# Minibinder variants against an archaeal class I SAM-dependent methyltransferase

The target was an archaeal class I SAM-dependent methyltransferase, or possibly one domain of it. The site consisted mainly of β-strands and neighbouring loops.

Target sequence: MGHYYSEEPSTPLKTKTIEVCLRGQCFKFITASGVFSFGKLDRGTELLIESMVLNDNWRVLDLGCGYGAIGIVASRFVDYVVMTDVNRRAVAIAKKNLKINGVRNAEVRWGNLYGPVTGEKFDTIITNPPVHAGKDILREIVINAPQHLNDGGLLQLVVRTKQGANYIKALLEESFTEVRELAKGSGYRVYAGIA

Starting 90-residue minibinder: MPRRANPGLSPGEQRALDRRHLRALRALLRQVERLYRNGAGATEEDRQFYEKQMRILRRAIAMVEAGSAGNTHIEIVIAGVRRRLRRHAQ

A model of the two together, with the target as the first chain:
């Protein structure tokens, strides 16, 4: 099980570093093969980062953090960030990216969805959910978010307009009594559900 | 000290906005407290609903008073509580 990296050389870890400026600050990210958005910043993630609501005393969960773009940018504007991913390569790369960007108020945890944060609450949960995970994963993210949010806290997520924006909006409305569209552009929409 | 890129609010404008936000939040809190206290035929569900709105409003007030509130977040809180109160009255 844990020996996937002992296979043929044609499946090696590859990295590529990108430099991007977001919310008025510049960042350097190591990206990795096998981690979402190798060699680039995803356009949906960019729209989410530029539109997400943050406050300087907040605890934030970056759910499915990948190489860490959301959580690392958020760390500049909030009290503390917990970043989680089920992909062990993503966790390792995100930790390196914390060091490269001088981030001291964030941590990265390995685990599935809310498992690594059982019993914890945040002021906001921010996620670019995996498109390929299917409706069950997306539903679990949305339905279980309120138990991890302080009163008045936000679930903030980005989705492709063509790939179930109506489904996501309906799901948010089922789980939250207030839903707002924070942004749209480049074929994406950013929604917030208020707990 | 918070800094804003142009066209951010001046310190005087931010203080005026904070005062406006506090007035709205405090008025909503008083309204919810009254509804909670005077709720004829109140169910446990009604009681829990009003208690949640009070917690939300008290937290938002504390953030504005501390100077740590985000303007967009407070506006979302105010609008959300107003909408939920209207829906609950129906």

Every structure and effect reported here was computed rather than measured. Each mutant was compared with the parent sequence, meaning the best design up to that point. Target residues are labelled as such, and all others belong to the binder.

## Helix 2, helix 3 and the loop between them

M63H+A69M changed M63 in helix 2, which grazed target N55 and W58, and the loop residue A69, which grazed target N55. The pair was predicted to weaken binding and was dropped. The mutant could not be placed reliably on the target, so no contacts explained the loss.

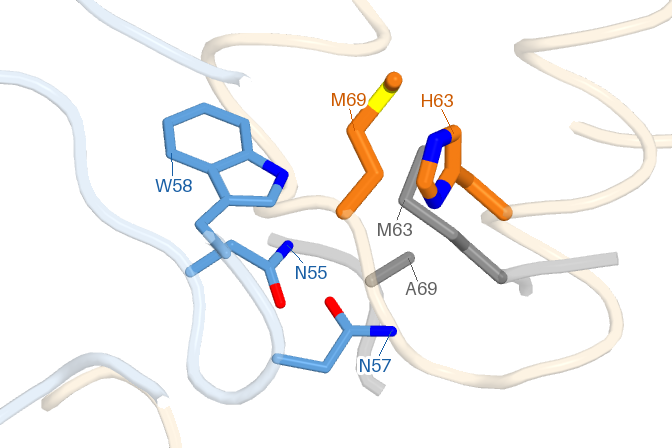
M63H+A69M near target N55, N57 and W58, with old side chains in gray, new ones in orange and target residues in blue. The close-ups each come from a single predicted structure, whose polar contacts are dashed; the text follows the consensus of the predictions, so the two can differ.

In helix 3, R83V+R84K replaced two arginines: R83 formed a salt bridge with target E178, and R84 lay against target T177. The calculation disfavored this mutant. Its binding geometry was uncertain, and the effect could not be assigned to either mutation.

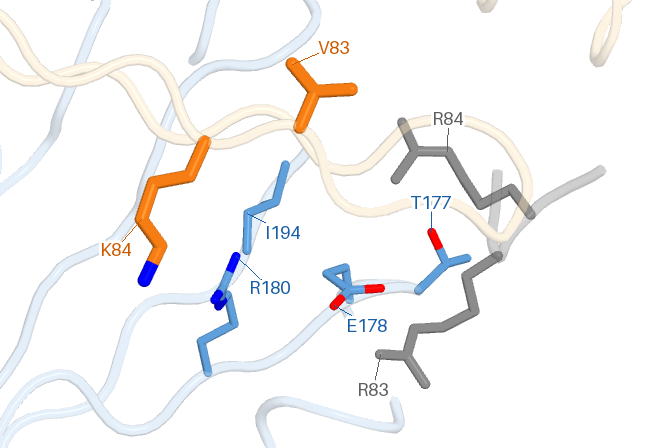
R83V+R84K laid onto the parent's pose, with target T177, E178, R180 and I194.

## The binder termini and the target loop around L54

A5N+R87E altered A5, which had no consistent partner, and R87, which hydrogen-bonded to the backbone of target T177. Predicted affinity increased, and both mutations were carried forward. N5 hydrogen-bonded to the backbone of target L54 and packed against target L54 and F77, while E87 made no lasting contact. R59 also gained a hydrogen bond to the backbone of target D151. The new amide may have helped tether the N-terminal loop, but neither mutation was tested alone.

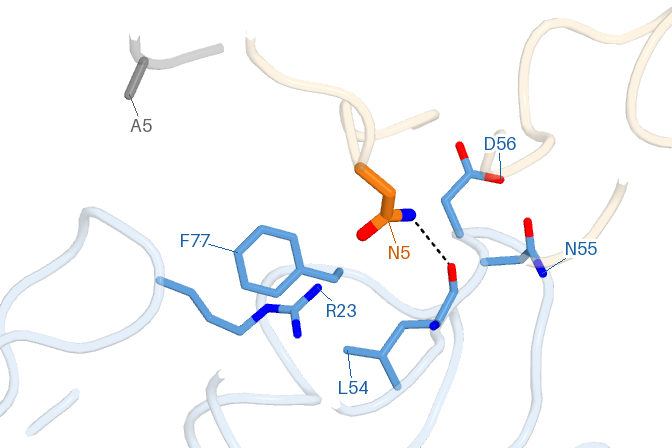
A5N with the old binder laid onto the new pose, beside target R23, L54, N55, D56 and F77.

G70N added a side chain to a loop glycine whose backbone hydrogen-bonded to target N55. It was predicted to strengthen binding greatly and entered the parent sequence. N70 kept that bond, added one to the backbone of target L54 and rested on target V53. T72, I76 and V77 gained packing against target V53, L154 and I194, respectively, although N5 lost its packing on target F77, as did H73 on target N55. Anchoring the loop probably helped seat helix 3 on the strands.

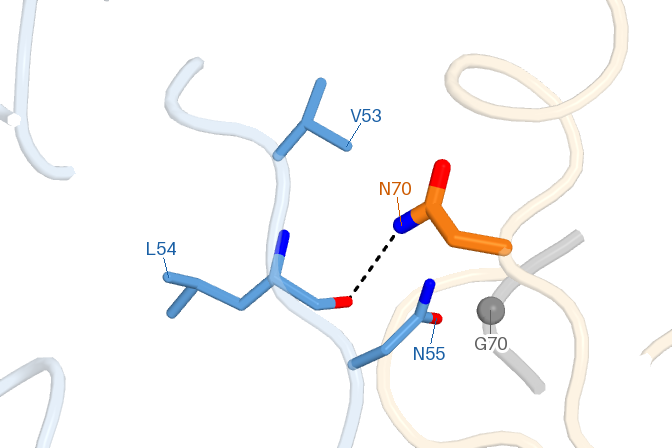
G70N with target V53, L54 and N55.

M1K replaced a terminal methionine that only brushed target D56. Predicted affinity was essentially unchanged, and the parent sequence was kept. K1 found no steady partner despite the nearby carboxylate, perhaps because the terminus was mobile.

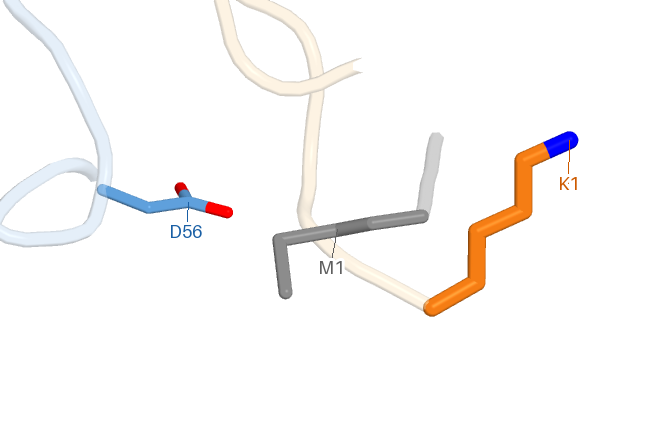
M1K beside target D56.

M1Y+N70I changed the same methionine together with N70, which contacted target V53, L54 and N55. This mutant was expected to be a weaker binder. Y1 lay marginally against target R23, and I70 still packed on target V53 but made neither hydrogen bond. Loss of those bonds was a plausible cause, though a contribution from Y1 could not be excluded.

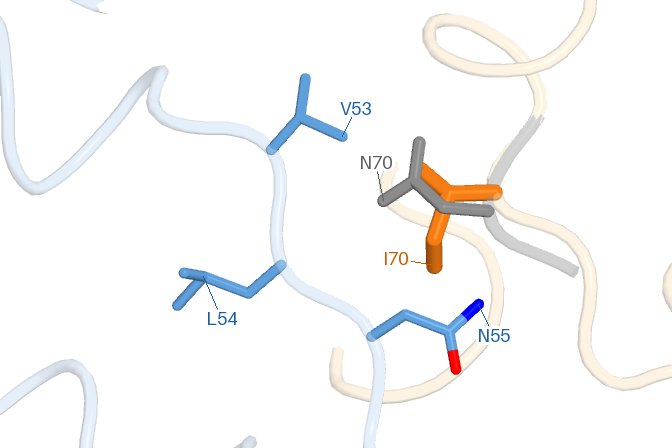
N70I with target V53, L54 and N55.

## The helical face of the binder

V77S put a small polar residue in place of a helix 3 valine that packed against target I194. Predicted affinity decreased sharply. S77 made no persistent contact, and neighbouring I76 lost its packing on target L154. A hydroxyl is a poor partner for an aliphatic surface, and it probably loosened the surrounding hydrophobic patch.

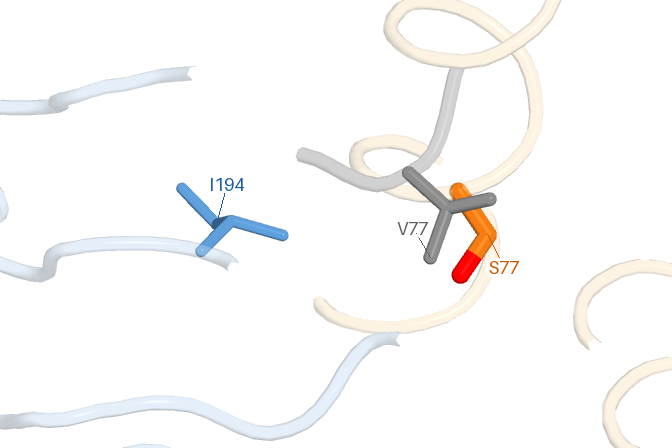
V77S opposite target I194.

R83S shortened an arginine that lay on target T177 and paired with target E178. The calculation showed no clear preference, so R83 stayed. S83 hydrogen-bonded to the backbone of target T177, possibly offsetting the lost salt bridge. Removal of that bridge alone was therefore unlikely to explain the R83V+R84K result.

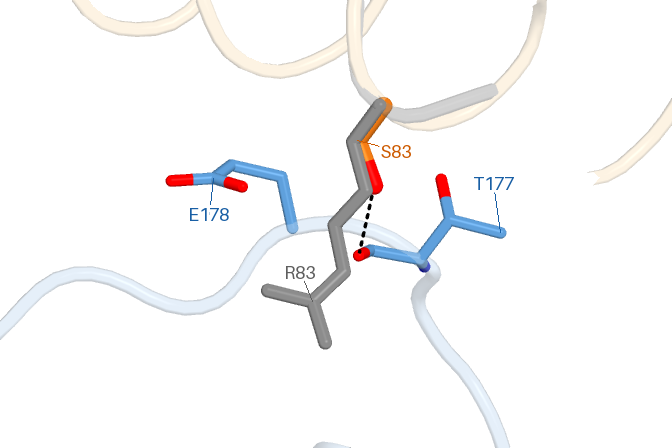
R83S with target T177 and E178.

M63V exchanged the methionine that lightly touched target N55 and W58. It was predicted to weaken binding. V63 had no stable contact, N70 lost its bond to the backbone of target L54, and I76 came away from target L154. The long methionine may have supported the adjacent interface more than its own contacts suggested.

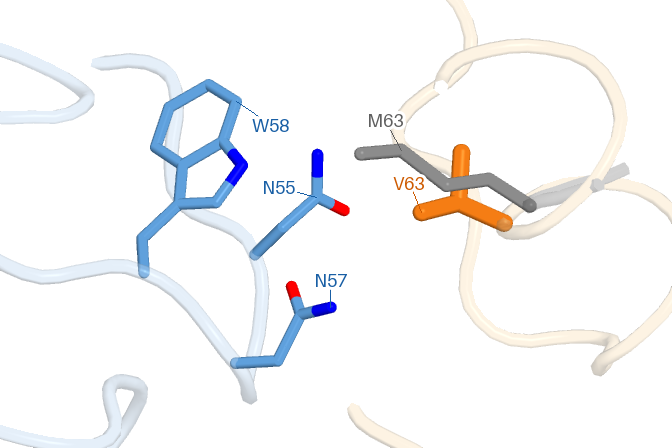
M63V near target N55, N57 and W58.

I76K introduced a charge where isoleucine had packed against target L154, R180 and I194. The mutant was strongly disfavored by the calculation, and no dependable bound arrangement emerged. Lysine would presumably be costly to bury among aliphatic side chains and next to the positive charge of target R180.

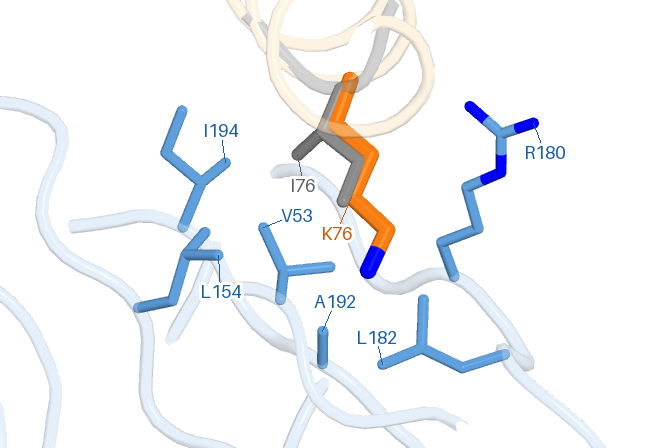
I76K laid onto the parent's pose, with target V53, L154, R180, L182, A192 and I194.

In helix 2, R59N replaced an arginine that hydrogen-bonded to the backbone of target D151. Predicted affinity decreased. N59 held no steady contact, and N70, I76 and V77 lost interactions with target L54, L154 and I194, respectively. Meanwhile R3, N5 and M63 gained packing on target D56, F77 and N55. This pattern suggested that the binder had shifted away from the hydrophobic strands.

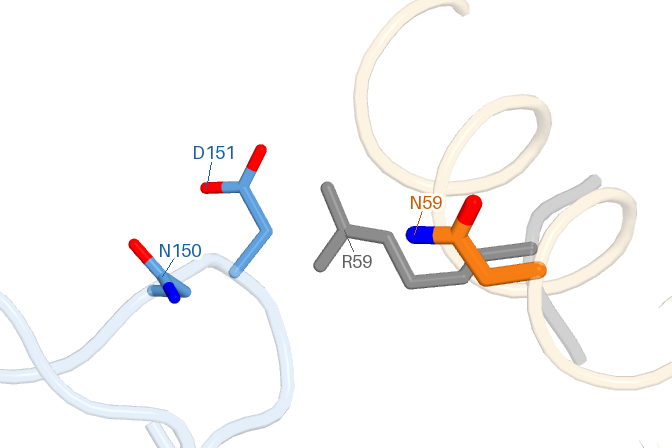
R59N beside target N150 and D151.

## The target surface from V53 to W58

R4K+N70D changed R4, which rested on target F77, and N70, which engaged target V53, L54 and N55. The result was expected to be a much weaker binder. K4 preserved the packing on target F77, and D70 retained the contacts with target V53 and N55 but lost the bond to the backbone of target L54. Unlike an amide, a charged carboxylate cannot donate a hydrogen bond to a backbone carbonyl. That made N70D the likelier cause, although it was not isolated.

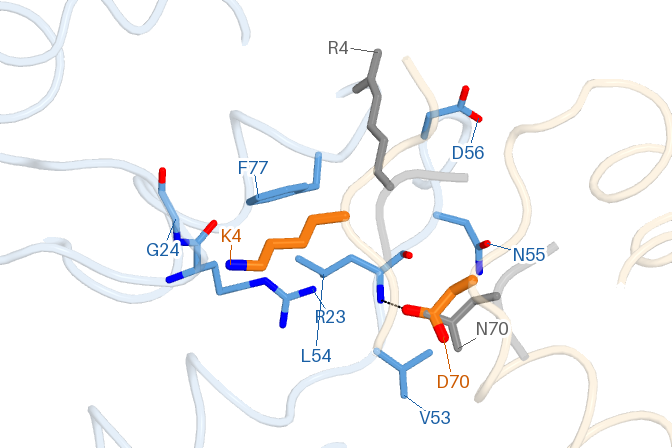
R4K+N70D with target R23, G24, V53, L54, N55, D56 and F77.

H73Y enlarged a helix 3 residue that hydrogen-bonded to target N55 and leaned on target W58. It was favored by the calculation and carried forward. Y73 gave up that bond but packed against target W58, G152 and L154 and hydrogen-bonded to the backbone of target G152. M63 also settled onto target N55. Tyrosine apparently covered more nonpolar surface while bringing its hydroxyl within reach of the backbone.

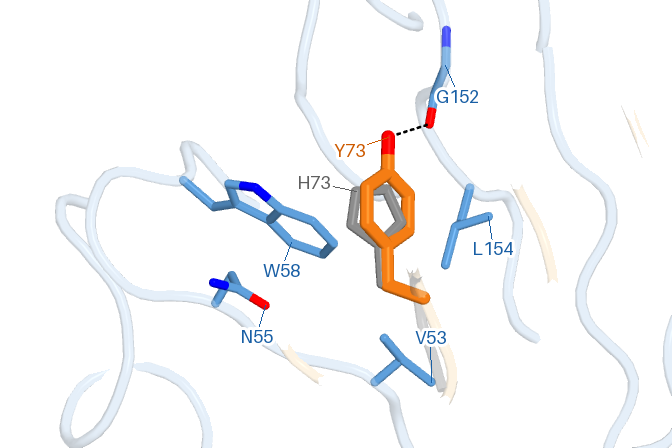
H73Y among target V53, N55, W58, G152 and L154.

M63V was tested again in the new parent sequence, where the methionine packed on target N55. Predicted affinity decreased here too. V63 only skimmed target N55 and N57, and the backbone of S68 lost its hydrogen bond to target N55. In both backgrounds, the short, branched valine seemed less able to support the neighbouring loop.

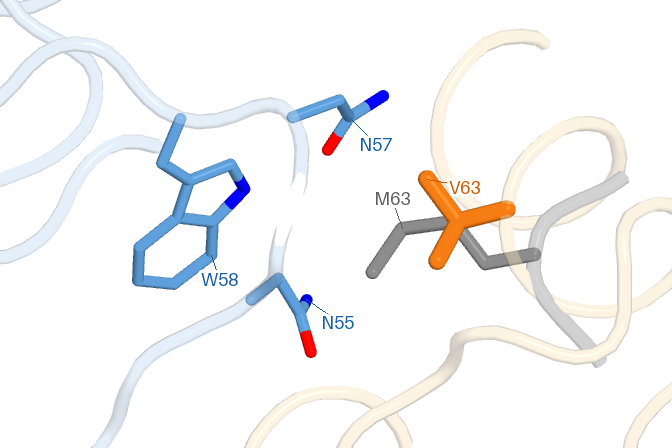
M63V with target N55, N57 and W58.

## The target surface around D151 and T177

R59M removed the charge from an arginine that, in this parent sequence, formed a salt bridge with target D123. Predicted binding stayed about the same, and R59 was retained. M59 made only glancing contact with target D151. Taken with R59N, this suggested that side-chain length mattered more than charge, although the two mutants had different parents.

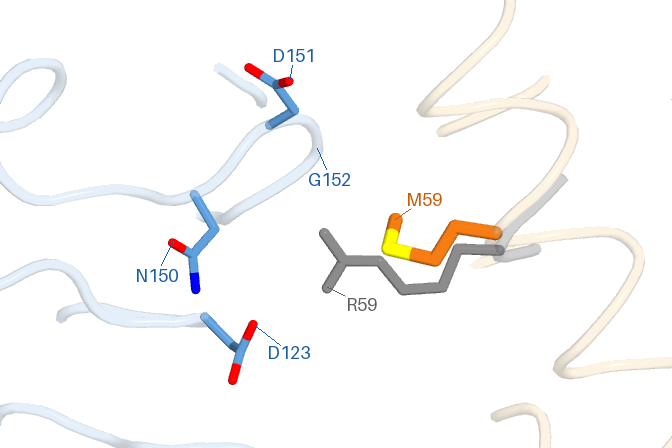
R59M near target D123, N150, D151 and G152.

I56H+R84I altered I56, which lay against target D151 and G152, and R84, which packed on target T177 and hydrogen-bonded to the backbones of target I194 and A195. The combination was predicted to weaken binding substantially. H56 kept its packing and added a bond to the backbone of target G152, whereas I84 retained only the contact with target T177. K52, V77 and R83 lost packing on target D151, I194 and T177, respectively. Losing the arginine's hydrogen bonds may have released helix 3, but the histidine could also have displaced the binder.

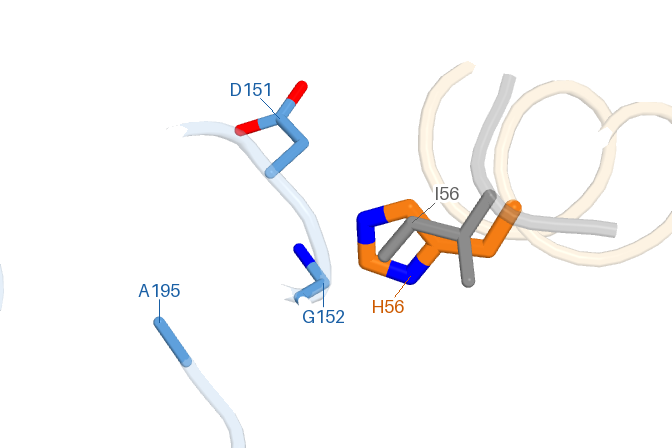
I56H with target D151, G152 and A195.

## The interface as a whole

The highest-ranked design carried A5N+G70N+H73Y+R87E. It was expected to be a far stronger binder than the starting sequence, and its interface was predicted with confidence.

Final sequence: MPRRNNPGLSPGEQRALDRRHLRALRALLRQVERLYRNGAGATEEDRQFYEKQMRILRRAIAMVEAGSANNTYIEIVIAGVRRRLREHAQ

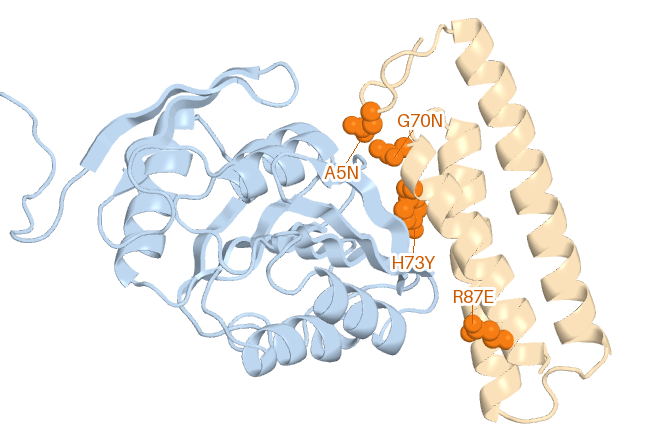
The final complex, with the target in pale blue, the binder in pale orange and side chains that differ from the start as orange spheres.

The predictions favored a hydrophobic centre on helix 3, with aliphatic I76 and V77 covering target L154 and I194, and tyrosine at position 73 spanning target W58, G152 and L154. Beside this patch they favored a neutral amide at position 70, against the target V53–N55 loop, although its bond to target L54 did not persist in the final model. Long side chains were preferred in helix 2, namely methionine at position 63 and arginine or methionine at 59. Keeping I56 and R84 was also supported, but only by double mutants.

The calculation disfavored lysine at position 76, serine at 77, valine at 63 and asparagine at 59, along with paired mutations that put isoleucine or aspartate at 70. By contrast, the salt bridges to target D123 and E178 could each be given up at little predicted cost. Modelled affinity thus appeared to depend more on nonpolar packing and hydrogen bonds to the target backbone than on those charge pairs.